The target is the ribonuclease P protein component from the Patescibacteria group.

Target sequence: MLPRHHRLPLRFFRHQLQKSGRSISTLDLTLYYGSRESPESPSRLAIIISKKLIPSAVKRNLFRRQLQHHLHSLLPTIPVGYDFLILPKPSSLHLNFDQQRESLEKLFSKINTD

Starting binder sequence: SALDEFYAAMITFLINLDDEELLKMSPEEFRRYGRSLISSMPPEEAREAEEMFGDYFEDFKEAVEEVRKKRQ

The two are predicted to dock like this:
């Protein structure tokens, strides 16, 4: 589980990130991201899992918790001062535990902070 | 760690059961799978995994109930 100060409030920020933020797409994941006003602010992250991808609410919550575990462990390597929105794609459902971590690492390695 | 792998295996197992498999899976079969993972663990980790298994068993029951509600 991510600490509260690393949780992105989706109600107000999802649309803005998807419309005006930058995006990266891999086989397994799509990432939307944008700078926070202060570059020293802790980064905030959220995961959106569509009902189309995983119809069961119980299973969506389980998958979200598993990915949040990886994000928590990856926080020291993730750029500070950003909001991130992660959308899993169908191929991510077939990744094992280690492959999930590697997929997220690869995703964040593609971020351009220039 | 053995606990991280147990956690991941239980979630992956449950997520990959489709609706028909969920309805066919007995509580005893689900427990047997969990016990098979725990039986290979060091004793200290096995005790914690047994406590965690209770939560996954409740998630399994809820997933089955979700499927049954859709069919009513």
């Amino acid at each position: 589980m991510l600490p509260r100060h690393h949780r992105l409030p989706l109600r107000f920020f999802r649309h803005q990130l998807q419309k005006s933020g930058r995006s990266i797409s891999t086989l397994d994941l799509t990432l939307y991201y944008g700078s926070r006003e202060s570059p020293e602010s802790p980064s905030r992250l959220a995961i959106i899992i569509s009902k189309k991808l995983i119809p069961s609410a119980v299973k969506r919550n389980l998958f979200r918790r598993q990915l949040q575990h990886h994000l928590h462990s990856l926080l020291p390597t993730i750029p500070v001062g950003y909001d991130f929105l992660i959308l899993p794609k169908p191929s991510s459902l077939h990744l094992n535990f280690d492959q999930q971590r590697e997929s997220l690492e690869k995703l964040f390695s593609k971020i351009n902070t220039d | 760690s053995a606990l991280d792998e147990f956690y991941a295996a239980m979630i992956t197992f449950l997520i990959n059961l489709d609706d028909e498999e969920l309805l066919k899976m007995s509580p005893e079969e689900f427990r047997r799978y969990g016990r098979s993972l725990i039986s290979s663990m060091p004793p200290e980790e096995a005790r914690e995994a047994e406590e965690m298994f209770g939560d996954y068993f409740e998630d399994f029951k809820e997933a089955v109930e979700e499927v049954r509600k859709k069919r009513q």

All complexes described here are computer models, and the binding outcomes are predicted from them rather than measured.

## Design 1: L14E/I15D

With L14E/I15D, the binder is predicted to bind worse than the starting design, the first incumbent. In that design's helix 1, L14 rests against target L62, and I15 against target K59 and F63. The variant cannot be placed reliably, plausibly because carboxylates are costly to bury on this largely nonpolar patch. Neither replacement is kept.

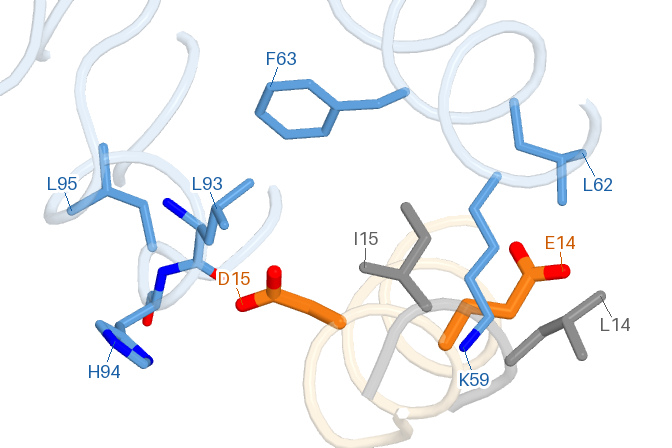
L14E/I15D is laid onto the earlier pose near target K59, L62 and F63, with old side chains gray, new ones orange and target residues blue. The close-ups each come from a single predicted structure, whose polar contacts are dashed; the text goes by what most predictions agree on, which may be fewer bonds.

## Design 2: Y7R/I15L

The Y7R/I15L variant is predicted to bind far more strongly than the incumbent. Binder position 7 trades a faint contact with target Q66 for one with H69, while L15 meets target K59 and F63 as isoleucine did. Binder A63 gains contact with target V58, and binder D4 leaves target F97. These modest shifts do not explain so large a gain. Both replacements carry forward.

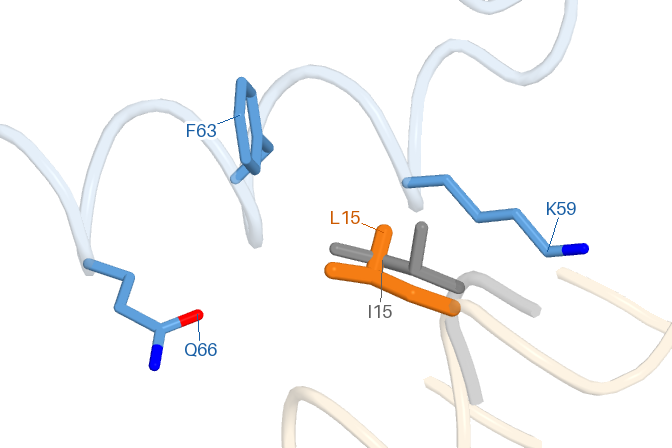
I15L is shown with target K59, F63 and Q66.

## Design 3: L14F/E66D

With the incumbent as the baseline, L14F/E66D sharply lowers predicted affinity, and no dependable pose emerges. In the incumbent's helix 4, E66 hydrogen-bonds to target S56 and the backbone of A57 and V58, where a helix begins. Aspartate may be too short to reach this site, and phenylalanine at binder position 14 may be too bulky beside target L62. The incumbent stands.

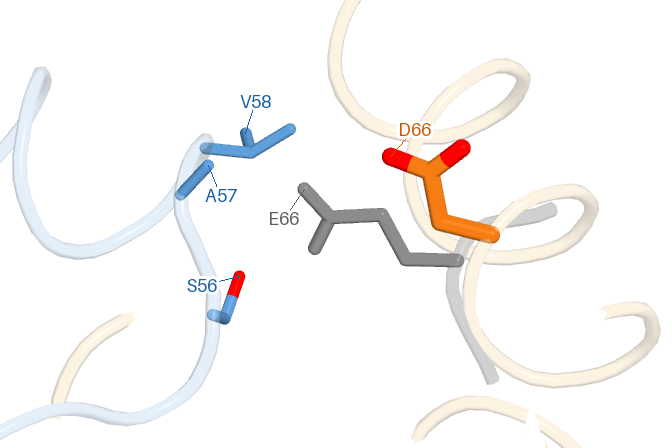
E66D is laid onto the earlier pose beside target S56, A57 and V58.

## Design 4: D55Q/D59E

Judged against the incumbent, the D55Q/D59E variant's predicted hold on the target is firmer. Both positions lie in binder helix 4. The longer E59 keeps the salt bridge to target R65 and also reaches V58 and L62. Binder Q55 brushes R65, whereas D55 had no stable contact. Either addition could contribute, and both replacements are kept.

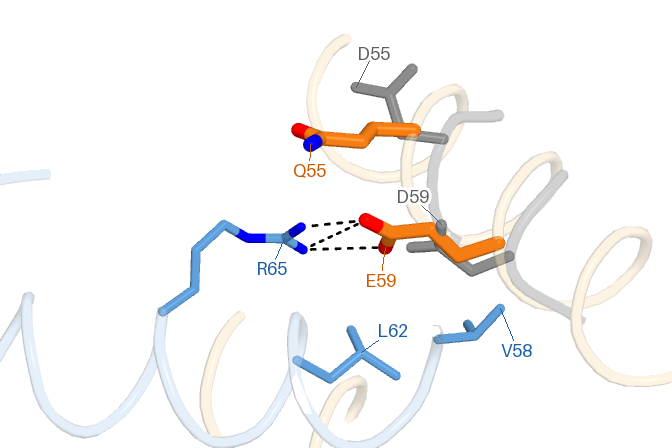
D55Q and D59E are shown with target V58, L62 and R65.

## Design 5: D4H/E66Q

As for D4H/E66Q, the modelled binder ends up binding much worse. Binder H4 touches target H69 without the hydrogen bond that D4 made. Binder Q66 only grazes target S56, A57 and V58, losing the glutamate's hydrogen bonds, and binder E59 slips off target L62. A negative charge suits the exposed backbone amides at the start of a helix, so its removal is a likely cause, though H4 may share responsibility. The pair is dropped.

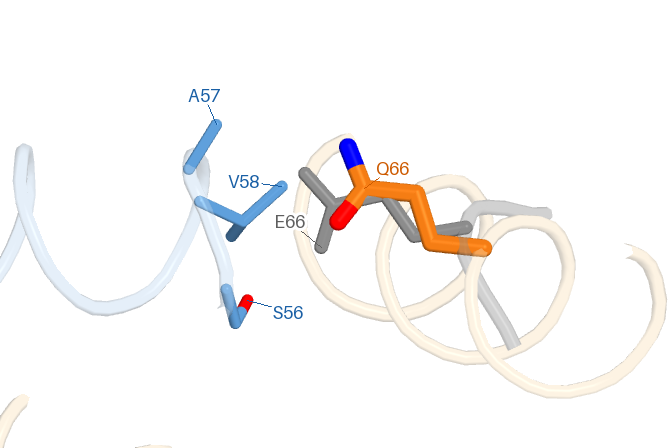
E66Q is shown with target S56, A57 and V58.

## Design 6: I11T/E62G

The I11T/E62G variant is expected to bind more strongly than the incumbent. Binder T11 preserves isoleucine's contacts with target L62 and Q66, and its hydroxyl allows a new hydrogen bond to Q66. Binder position 62 remains marginal to target V58. Binder L15 shifts from target F63 to L62 and gains a backbone hydrogen bond to K59, while binder Q55 settles against target R65. Smaller side chains may permit closer seating. This becomes the incumbent.

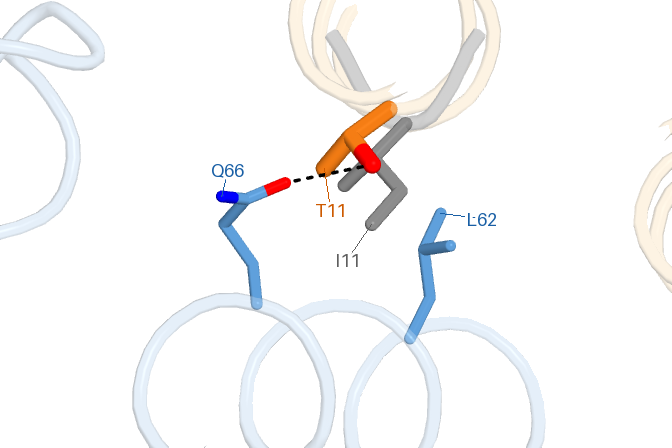
I11T is shown with target L62 and Q66.

## Design 7: T11L/G62E/E65K

Relative to the incumbent, T11L/G62E/E65K greatly reduces predicted affinity and leaves the pose uncertain. Leucine cannot supply binder T11's hydrogen bond to target Q66, and glutamate restores bulk near target V58. Binder E65 had no lasting contact, but lysine adds positive charge against an already basic target. These possible causes cannot be separated, and all are discarded.

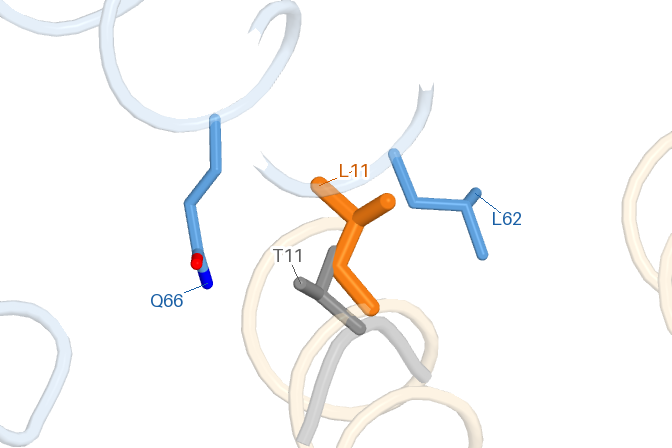
T11L is shown with target L62 and Q66.

## Design 8: D4A/Y56E

The computed hold of D4A/Y56E is far looser than the incumbent's. Binder A4 loses the hydrogen bond to target H69 and the contact with F97. Binder E56 forms a salt bridge with target R65 but gives up tyrosine's contact with L62. Binder R7 moves from H69 toward the like-charged R65, binder A8 meets H69, and T11 loses its bond to target Q66. The new salt bridge apparently cannot offset this rearrangement, so the incumbent remains.

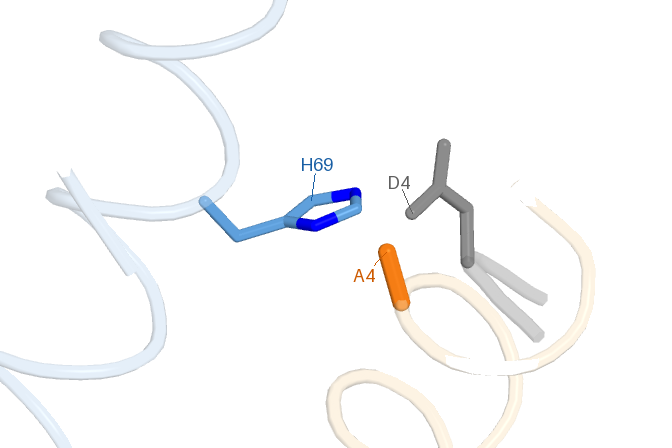
D4A is shown near target H69, with the old binder laid onto the new pose.

## Design 9: R7T/Y56K

With R7T/Y56K, the binder is predicted to bind much worse. Binder R7 lay against target H69 and hydrogen-bonded to it; the shorter threonine only skims Q66. Binder K56 scarcely reaches target L62, which tyrosine covered. The hydrogen bonds from binder T11 and L15 also disappear, as does Q55's contact with target R65, suggesting a general loosening. Neither replacement is retained.

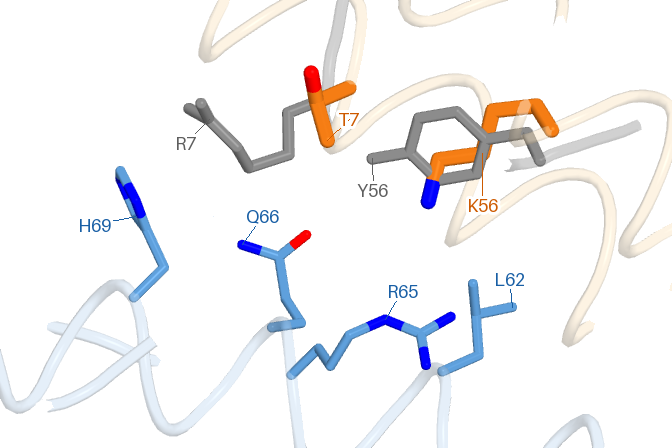
R7T and Y56K are shown with target L62, R65, Q66 and H69.

## Design 10: R7E/L17A/Y56F

The R7E/L17A/Y56F variant is predicted to bind far less strongly than the incumbent, with no trustworthy pose. It reverses the binder's charge facing target H69, trims loop residue L17, whose backbone bonds to target K59, and removes the hydroxyl from the ring beside target L62. R7E is the most drastic change chemically, but its effect is not isolated. The incumbent is unchanged.

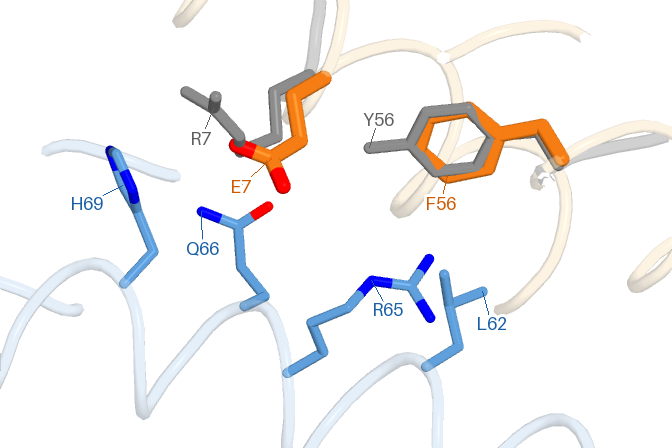
R7E and Y56F are laid onto the earlier pose near target L62, R65, Q66 and H69.

## Design 11: D4N/L14F

Against the incumbent baseline, D4N/L14F lowers predicted affinity steeply. Binder N4 retains the hydrogen bond to target H69 and the contact with F97, F14 still meets target L62, and binder A63 gains target V58. The contacts do not account for the loss, although L14F also appears in design 3, hinting that the ring fits poorly. The pair is set aside.

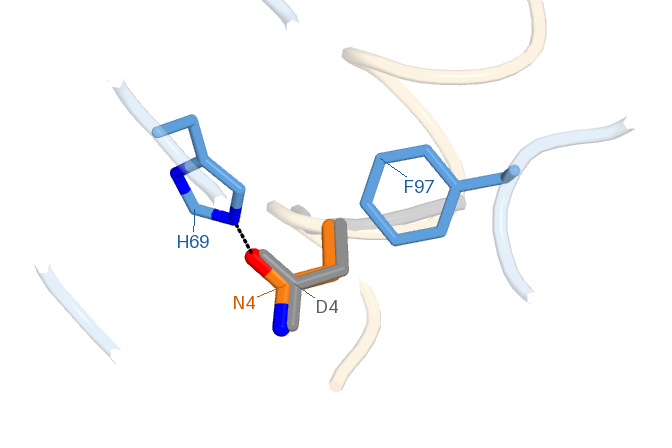
D4N is shown with target H69 and F97.

## Design 12: D4N/E59D/A63I

Compared with the incumbent, D4N/E59D/A63I has a firmer predicted hold. Binder N4 and D59 preserve their predecessors' contacts, including the salt bridge from position 59 to target R65. Binder I63 lies against target V58 and K59, where alanine hardly reached V58, making added nonpolar contact a plausible source of the gain. Binder R7 gains a backbone hydrogen bond to target Q66, while L17 loses its bond to target K59. All three replacements carry forward, and the presence of D4N here further implicates L14F in design 11.

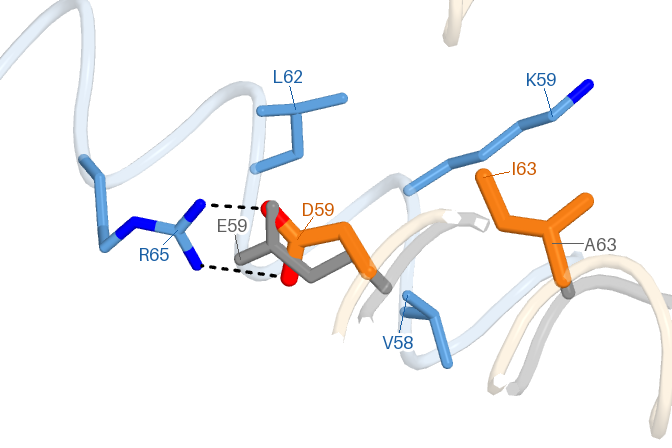
E59D and A63I are shown with target V58, K59, L62 and R65.

## Design 13: D59A/G62R

As for D59A/G62R, predicted binding ends up much worse. Binder A59 touches target L62 instead of V58 and cannot form the salt bridge to R65. Binder R62 contacts target V58 but brings positive charge to a basic surface. Binder L17 regains its bond to target K59, yet R7 and T11 lose theirs to target Q66, and L15 leaves target L62. The less complementary charge probably contributes. The incumbent stays.

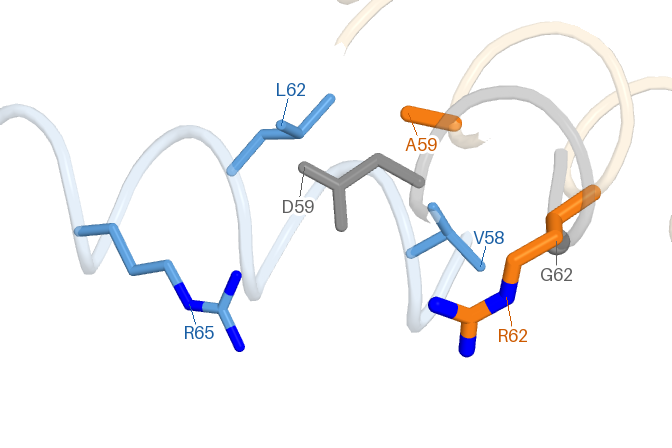
D59A and G62R are shown with target V58, L62 and R65.

## Design 14: A8G/A9R/T12L/N16H

The A8G/A9R/T12L/N16H variant is computed to bind more strongly than the incumbent. Two previously unengaged positions in binder helix 1 join the interface: L12 lies against target H94, L95 and N96, and H16 contacts target L93 and hydrogen-bonds to its backbone. Binder G8 has only fleeting contact with target Q66 and F97, where alanine rested on F97, and R9 stays unengaged.

Binder L17 recovers its bond to target K59. The broader footprint seems to outweigh the loss of N4's bond to target H69, R7's bond to target Q66 and L15's contact with target L62. All four replacements are kept.

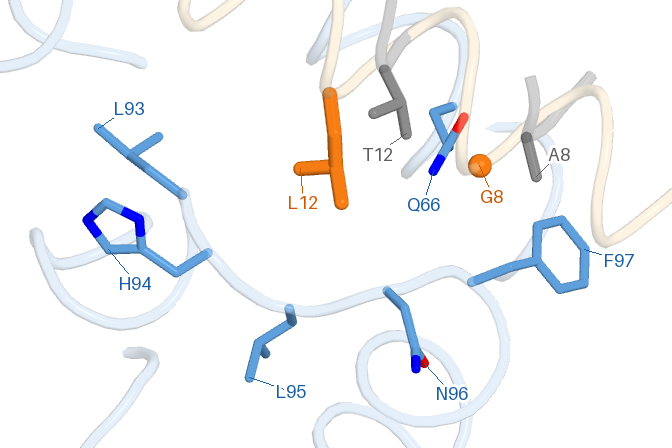
T12L and A8G are shown with target Q66, L93, H94, L95, N96 and F97.

## Design 15: G8L/H16W

With the incumbent as the reference, G8L/H16W greatly lowers predicted affinity. Binder L8 now presses against target N96 and F97, and W16 contacts target L93 and H94 without histidine's hydrogen bond. Binder L12 loses target H94 and L95, and R7 loses target F97. Despite new contacts from R7 to target Q66 and from D59 to target V58, the added bulk appears to displace useful neighbors. Both replacements are dropped.

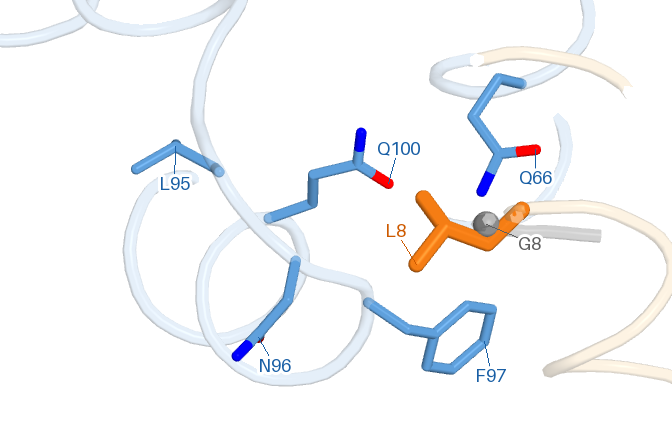
G8L is shown with target Q66, L95, N96, F97 and Q100.

## Design 16: R7F/L15M

Judged against the incumbent, the R7F/L15M variant's predicted hold is looser. Binder F7 keeps target F97 but loses H69. Binder M15 retains target F63 and K59, including the backbone hydrogen bond, and exchanges L93 for I54 and L62. Binder L17 loses its bond to target K59. Methionine's wider reach apparently does not compensate for these losses, and the incumbent is retained.

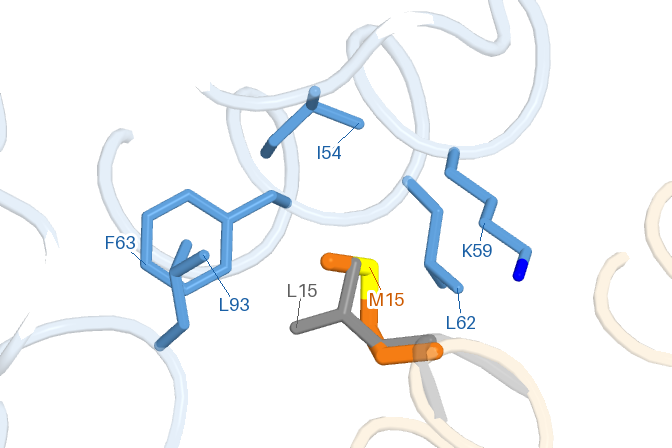
L15M is shown with target I54, K59, L62, F63 and L93.

## What the predictions favor

Design 14 is the best overall, with a confidently modelled interface and far stronger predicted binding than the starting design.

Final binder sequence: SALNEFRGRMTLFLLHLDDEELLKMSPEEFRRYGRSLISSMPPEEAREAEEMFGQYFEDFKGIVEEVRKKRQ

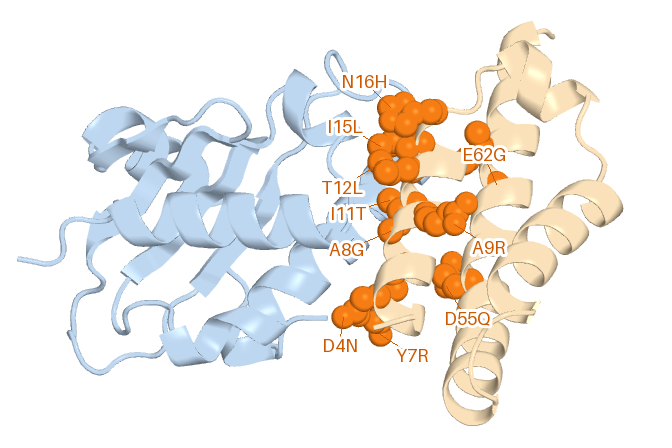
The final complex shows the target in pale blue, the binder in pale orange and side chains that differ from the start as orange spheres.

Because replacements were made in groups, individual preferences are inferences. The predictions favor nonpolar coverage of target V58, K59, L62 and F63 by binder L14, L15 and I63, together with the aromatic Y56. Binder L12 and H16 extend the interface across target residues 93 to 96, with a small residue at binder position 8. Aspartate or asparagine at binder position 4 and arginine at 7 suit the region around target H69 and F97.

The favored polar anchors are binder T11 at target Q66, either acidic residue at binder position 59 opposite target R65, and glutamate at binder position 66 against target S56, A57 and V58. The models argue against acids at binder positions 14 and 15, phenylalanine at 14, large side chains at 8 and 62, replacing R7 or Y56, removing the charge at 59, and shortening or neutralizing E66.